The starting design is a nanobody that sits against helices and loops of a STAS domain-containing protein from Methanobacteriaceae.

Target: MEITKNYNEKELTLNIEGRIDTITSQELDKEIQDEMGNFDSLTLDFSDVEYISSAGLRVLISTQKKLKADDIPFVITNVNDTIGEIFRMSGFDKILKIE

Starting design: QVQLVESGGGVVQPGRSLRLSCAASGFTLSNSLSGWYRQAPGKQRELVASIFGGGAFTNYADSVKGRFTISRDNSKNTMYLQMNSLKPEDTAVYYCATIIFDEELGKADRHWGQGTQVTVSS

Numbering is sequential along each chain, and residues belong to the binder unless labelled target. L33, Y37, L47, S50 and I99 surround target M89, while CDR2 covers target F92 and CDR3 reaches target T22, Y51 and E85. All structures and outcomes here are computed, and binding has not been measured.

## Mutant 1

What follows from N to S at position 31, G to Q at position 106 and R to K at position 110? N31 has no steady contact, G106 grazes target R19 and Y51, and R110 forms a salt bridge with target E85.

Prediction: The mutant is predicted to be neutral, so the starting design stays. Q106 hydrogen-bonds to target R19 and K110 keeps the bridge, but F57 leaves target F92, perhaps cancelling any gain.

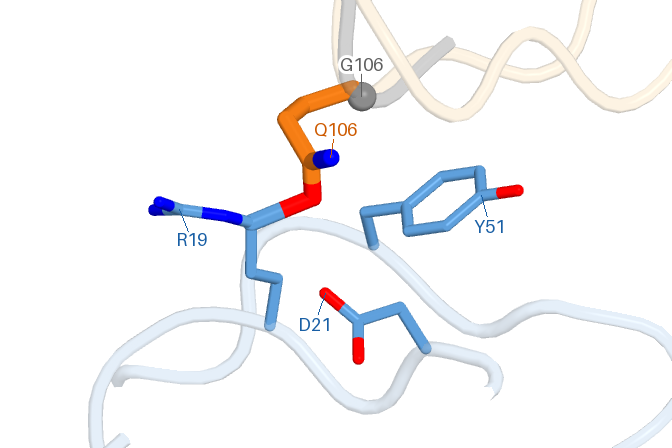
G to Q at position 106 (old gray, new orange), with target R19, D21 and Y51 (blue). Each close-up shows one of several predicted models, with close polar atoms joined by dashes; the description keeps to bonds found in a majority of the models.

## Mutant 2

L105 grazes target R19, A108 rests on target Y51, and R110 pairs with target E85. What about L to R at position 105, A to P at position 108 and R to T at position 110?

Prediction: It ranks lower. R105 finds no steady partner, P108 meets target T82 and I86, and T110 meets target M89. Proline may constrain CDR3 unfavorably.

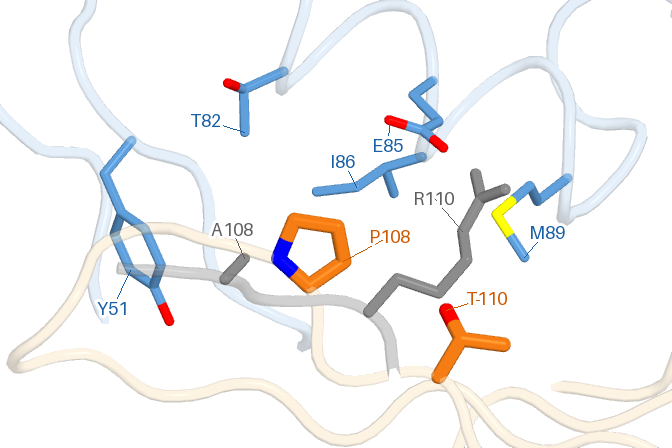
A to P at position 108 and R to T at position 110, with target T82, E85 and M89.

## Mutant 3

How do F to L at position 52, G to P at position 54 and A to S at position 108 fare? F52 touches target S54, L57 and F92, G54 nothing steadily, and A108 target Y51.

Prediction: Together they are predicted to be beneficial and are carried forward. L52 retains target L57 and F92, P54 reaches target R58, and S108 makes only glancing contacts. F57 gains target I95, suggesting a better-seated CDR2.

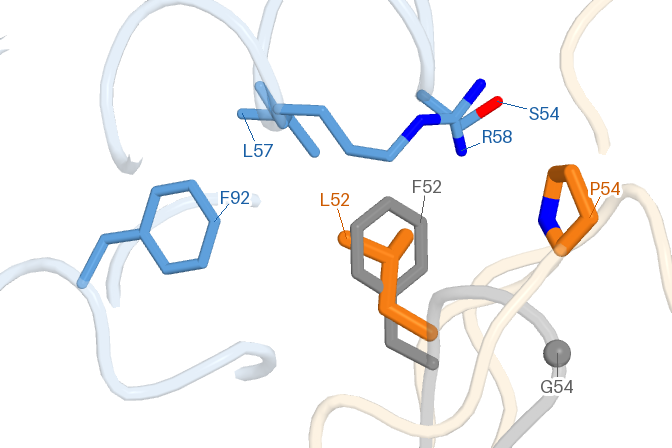
F to L at position 52 and G to P at position 54, with target L57, R58 and F92.

## Mutant 4

N59 hydrogen-bonds to target M89 and K94, L105's backbone bonds to target R19, and R110 pairs with target E85. What follows from N to H at position 59, L to Q at position 105 and R to N at position 110?

Prediction: This scores below the best design so far. H59 lies against target G91, K94 and I95, Q105 grazes target R19, and N110 meets target M89. The lost hydrogen bonds may contribute.

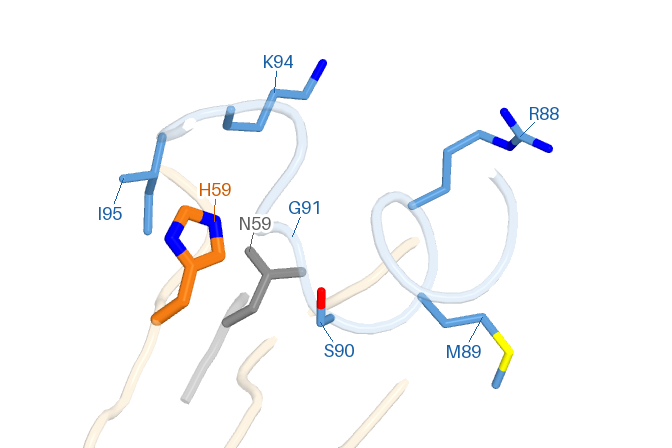
N to H at position 59, with target M89, G91 and K94.

## Mutant 5

What about L to V at position 33, F to T at position 101 and E to G at position 104? L33 covers target I86, M89 and S90, F101 covers target I52 through S54, and E104 grazes target R19.

Prediction: It ranks far lower. The pose shifts, with V33 on target S54, T101 skimming target Y51 and G104's backbone bonding to it. Smaller side chains probably underfill the interface.

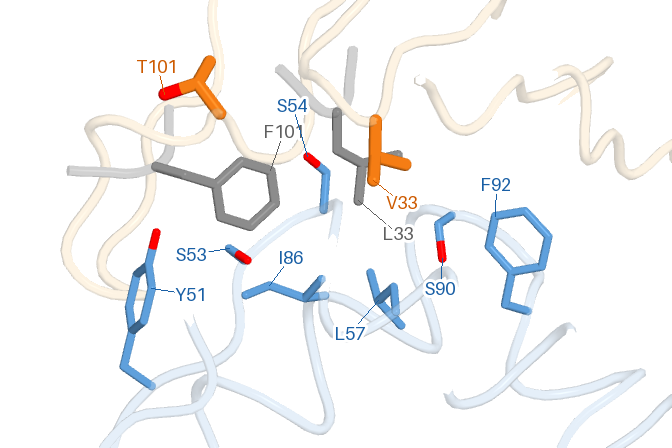
F to T at position 101 and L to V at position 33, with target Y51, S54 and I86.

## Mutant 6

F101 covers target I52 through S54, while K107 and S108 graze target Y51. How do F to Y at position 101, K to T at position 107 and S to A at position 108 fare?

Prediction: They are predicted to be highly damaging. Y101 moves to target Y51 and R19, hydrogen-bonding to the latter, and T107 loses contact. The added hydroxyl may not suit phenylalanine's site.

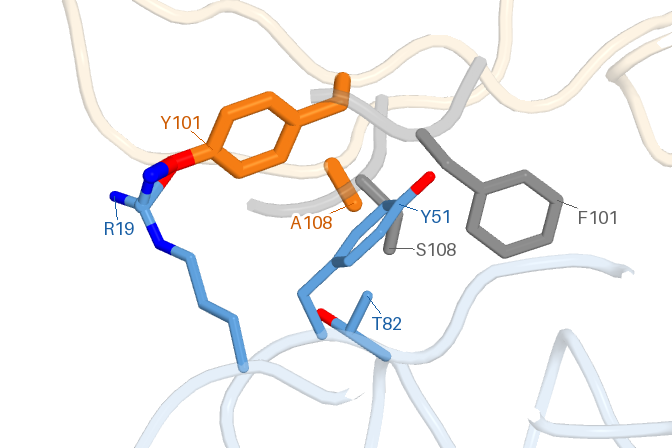
F to Y at position 101 and S to A at position 108, with target R19 and Y51, the old binder overlaid on the new pose.

## Mutant 7

What follows from G to N at position 53, N to S at position 59 and E to Y at position 103? Hydrogen bonds link G53's backbone to target R58, N59 to target M89 and K94, and E103 to target T22.

Prediction: The mutant ranks much lower. N53 keeps its backbone bond, but S59 merely touches target G91, and Y103 target S53. Losing polar anchors is a plausible cause.

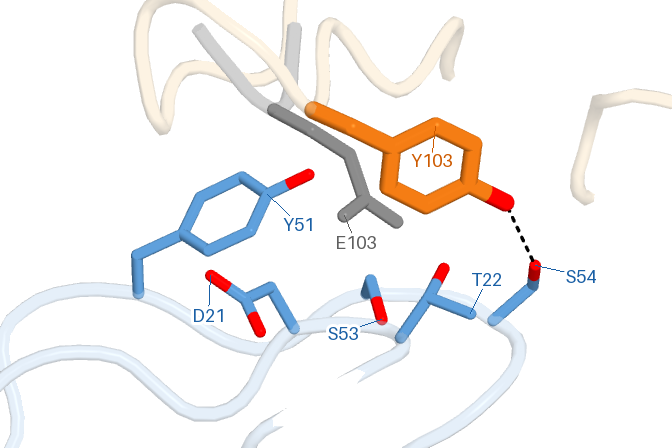
E to Y at position 103, with target D21, T22 and S53.

## Mutant 8

N31 grazes target S54, F101 covers target I52 through S54, and K107 skims target Y51. What about N to D at position 31, F to Y at position 101 and K to T at position 107?

Prediction: They are predicted to be strongly deleterious. The pose shifts, Y101 hydrogen-bonds to target E50, and D31 and T107 lack steady partners. Mutant 6 shares Y101 and T107, so either could be responsible.

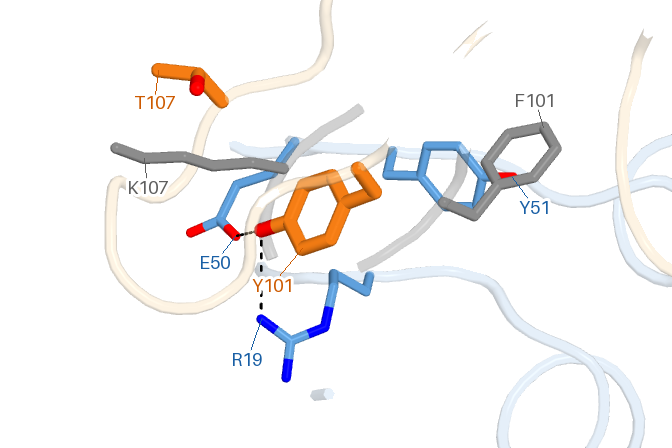
F to Y at position 101 and K to T at position 107, with target R19, E50 and Y51, the old binder overlaid on the new pose.

## Mutant 9

How do L to I at position 33, F to S at position 101 and G to N at position 106 fare? L33 and F101 cover the patches around target M89 and S53, respectively, and G106 grazes target R19 and Y51.

Prediction: They are predicted to impair binding severely. No reliable pose emerges, so contacts cannot explain the result.

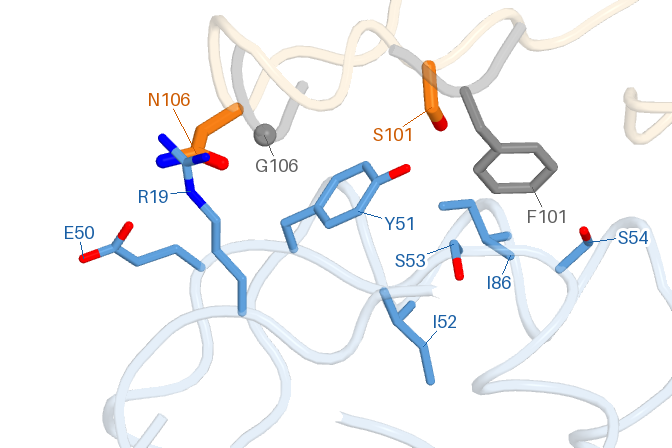
F to S at position 101 and G to N at position 106, overlaid on the earlier pose, with target R19, Y51 and S53.

## Mutant 10

S34 grazes target M89, E104 skims target R19, and R110 pairs with target E85. What follows from S to G at position 34, E to Q at position 104 and R to I at position 110?

Prediction: This mutant ranks lower. G34 loses contact, Q104 changes little, and I110 meets target M89 as L33 and L47 leave it. The contacts identify no clear cause.

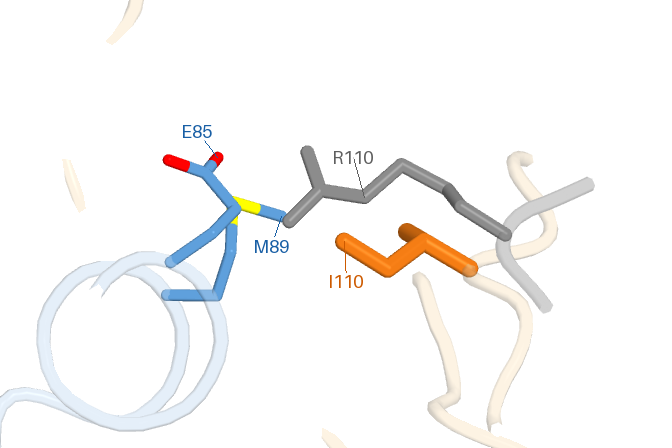
R to I at position 110, with target E85 and M89.

## Mutant 11

What about S to I at position 50, I to F at position 99 and E to N at position 103? S50 hydrogen-bonds to target M89, I99 touches target I86 and M89, and E103 bonds to target T22.

Prediction: It scores below the best design so far. In a shifted pose, I50 meets target S90 and F92, F99 keeps the same partners, and N103's backbone bonds to target R19 and Y51. Losing the serine hydroxyl and the bonds to target T22 may matter.

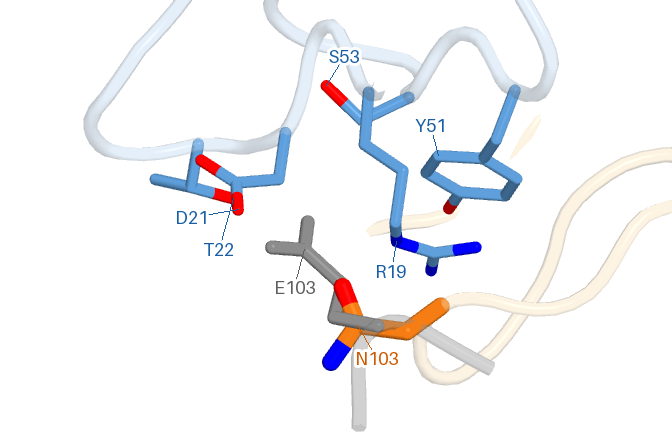
E to N at position 103, with target R19, T22 and Y51.

## Mutant 12

L52 touches target L57 and F92, G53 bonds to target R58, and R110 pairs with target E85. How do L to Y at position 52, G to Q at position 53 and R to T at position 110 fare?

Prediction: The set is predicted to be very damaging. Y52 leaves target F92 and hydrogen-bonds to target S54, while Q53 and T110 lack steady contacts. A hydroxyl may suit this hydrophobic patch poorly.

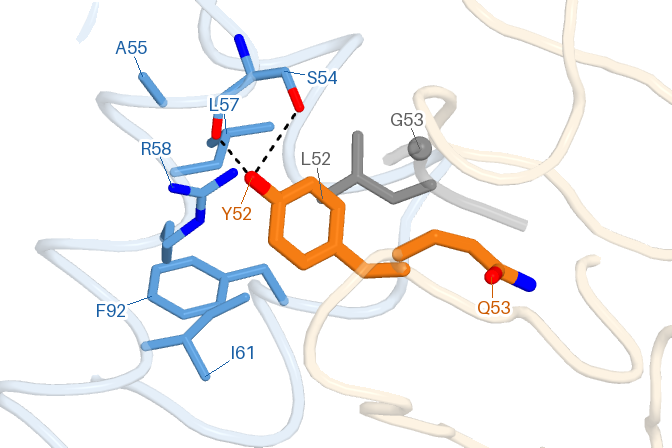
L to Y at position 52 and G to Q at position 53, with target S54, R58 and F92.

## Mutant 13

What follows from L to Y at position 52, N to L at position 59 and G to Y at position 106? L52 touches target L57 and F92, N59 bonds to target M89 and K94, and G106 grazes target R19 and Y51.

Prediction: It ranks far lower. The pose is too uncertain to interpret, although leucine cannot make asparagine's side-chain hydrogen bonds.

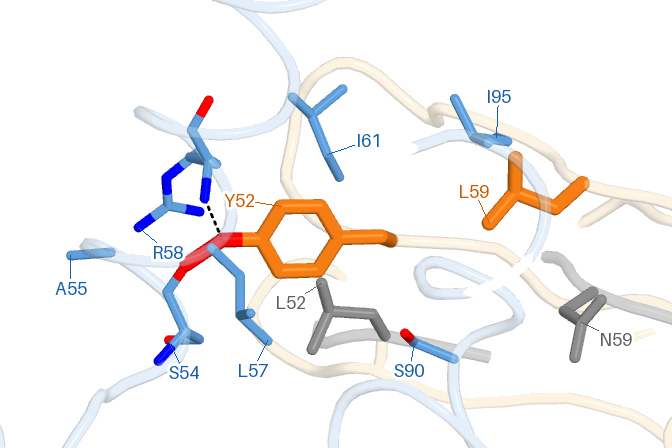
N to L at position 59 and L to Y at position 52, with target S54, L57 and S90.

## Mutant 14

L33 covers target I86, M89 and S90, S34 grazes target M89, and K107 skims target Y51. What about L to I at position 33, S to R at position 34 and K to M at position 107?

Prediction: This scores far below the best design so far. I33 touches target L57 and S90, R34 has no steady partner, and M107 still skims target Y51. Branching at 33 or bulk at 34 may disturb packing.

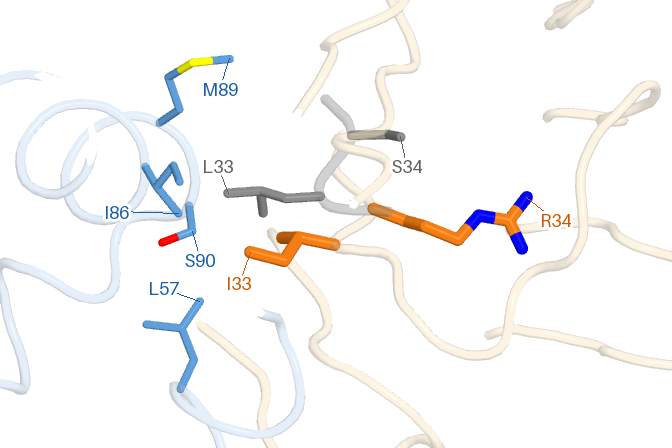
L to I at position 33 and S to R at position 34, with target L57, M89 and S90.

## Mutant 15

How do E to D at position 103, L to A at position 105 and R to T at position 110 fare? E103 bonds to target T22 near the like-charged target D21, L105's backbone bonds to target R19, and R110 pairs with target E85.

Prediction: They are predicted to improve binding and are kept. D103 retains target T22 and adds hydrogen bonds to target R19 and Y51, A105 grazes target R19, and T110 meets target M89. The shorter acid may fit these loops better, though its effect is not isolated.

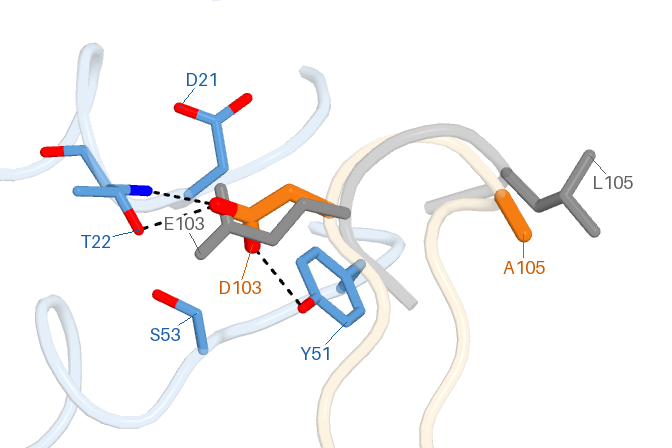
E to D at position 103 and L to A at position 105, with target D21, T22 and Y51.

## Mutant 16

G53 bonds to target R58, while G106 and K107 graze target Y51. What follows from G to H at position 53, G to E at position 106 and K to V at position 107?

Prediction: The mutant ranks far lower. H53 only skims target S54, E106 lacks steady contact, and V107 meets target T82. Bulk at 53 may unseat CDR2.

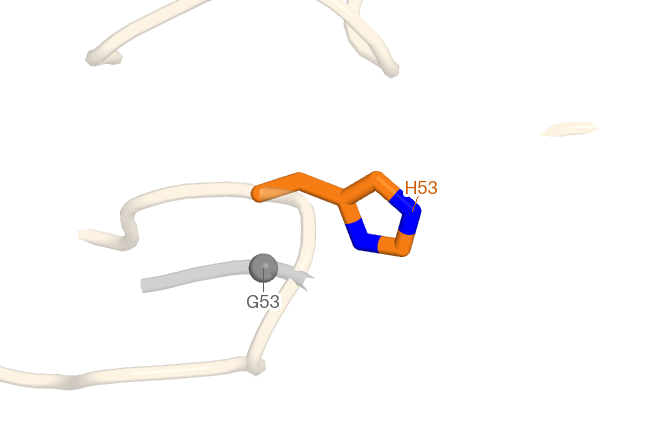
G to H at position 53, with no target residue close enough to draw.

## Mutant 17

What about S to T at position 32, G to D at position 55 and D to Y at position 109? None of the old residues touches the target steadily.

Prediction: These substitutions are predicted to be advantageous and are kept. D55 forms a salt bridge with target R58, a likely contributor, and N31 gains a hydrogen bond to target S54. T32 and Y109 have no steady partners.

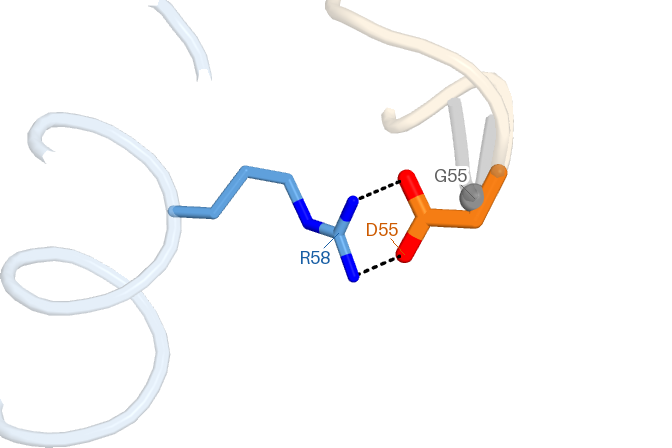
G to D at position 55, with target R58.

## What the predictions favor

Mutant 17, which includes the substitutions of mutants 3 and 15, is the overall best. It ranks far higher than the start and has a confidently predicted interface.

Final design: QVQLVESGGGVVQPGRSLRLSCAASGFTLSNTLSGWYRQAPGKQRELVASILGPDAFTNYADSVKGRFTISRDNSKNTMYLQMNSLKPEDTAVYYCATIIFDDEAGKSYTHWGQGTQVTVSS

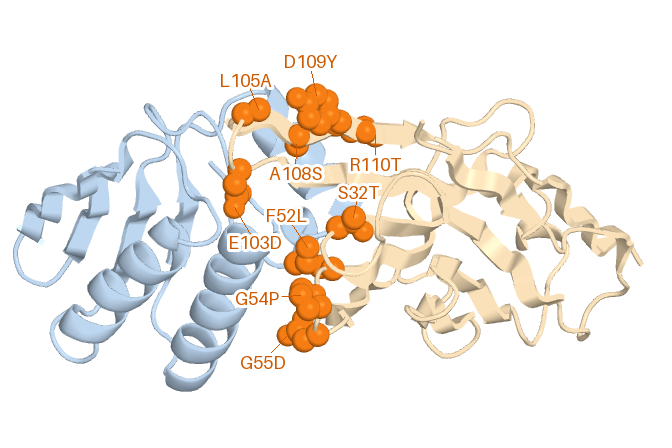
The final complex, with the target pale blue, the binder pale orange and side chains that differ from the start as orange spheres.

The predictions favor hydrophobic packing: F101 along target I52 through S54, L52 and F57 on target F92, and Y37, I99 and W112 around target M89. Nearby they favor short polar side chains, with S50 and N59 bonding to the backbone around target S90, D103 to target T22 and Y51, and D55 pairing with target R58. The salt bridge to target E85 appears dispensable.

Because the substitutions come in groups, individual effects remain inferences. Still, the predictions favor keeping L33, G53, N59, F101 and K107, and avoiding tyrosine at positions 52 and 101.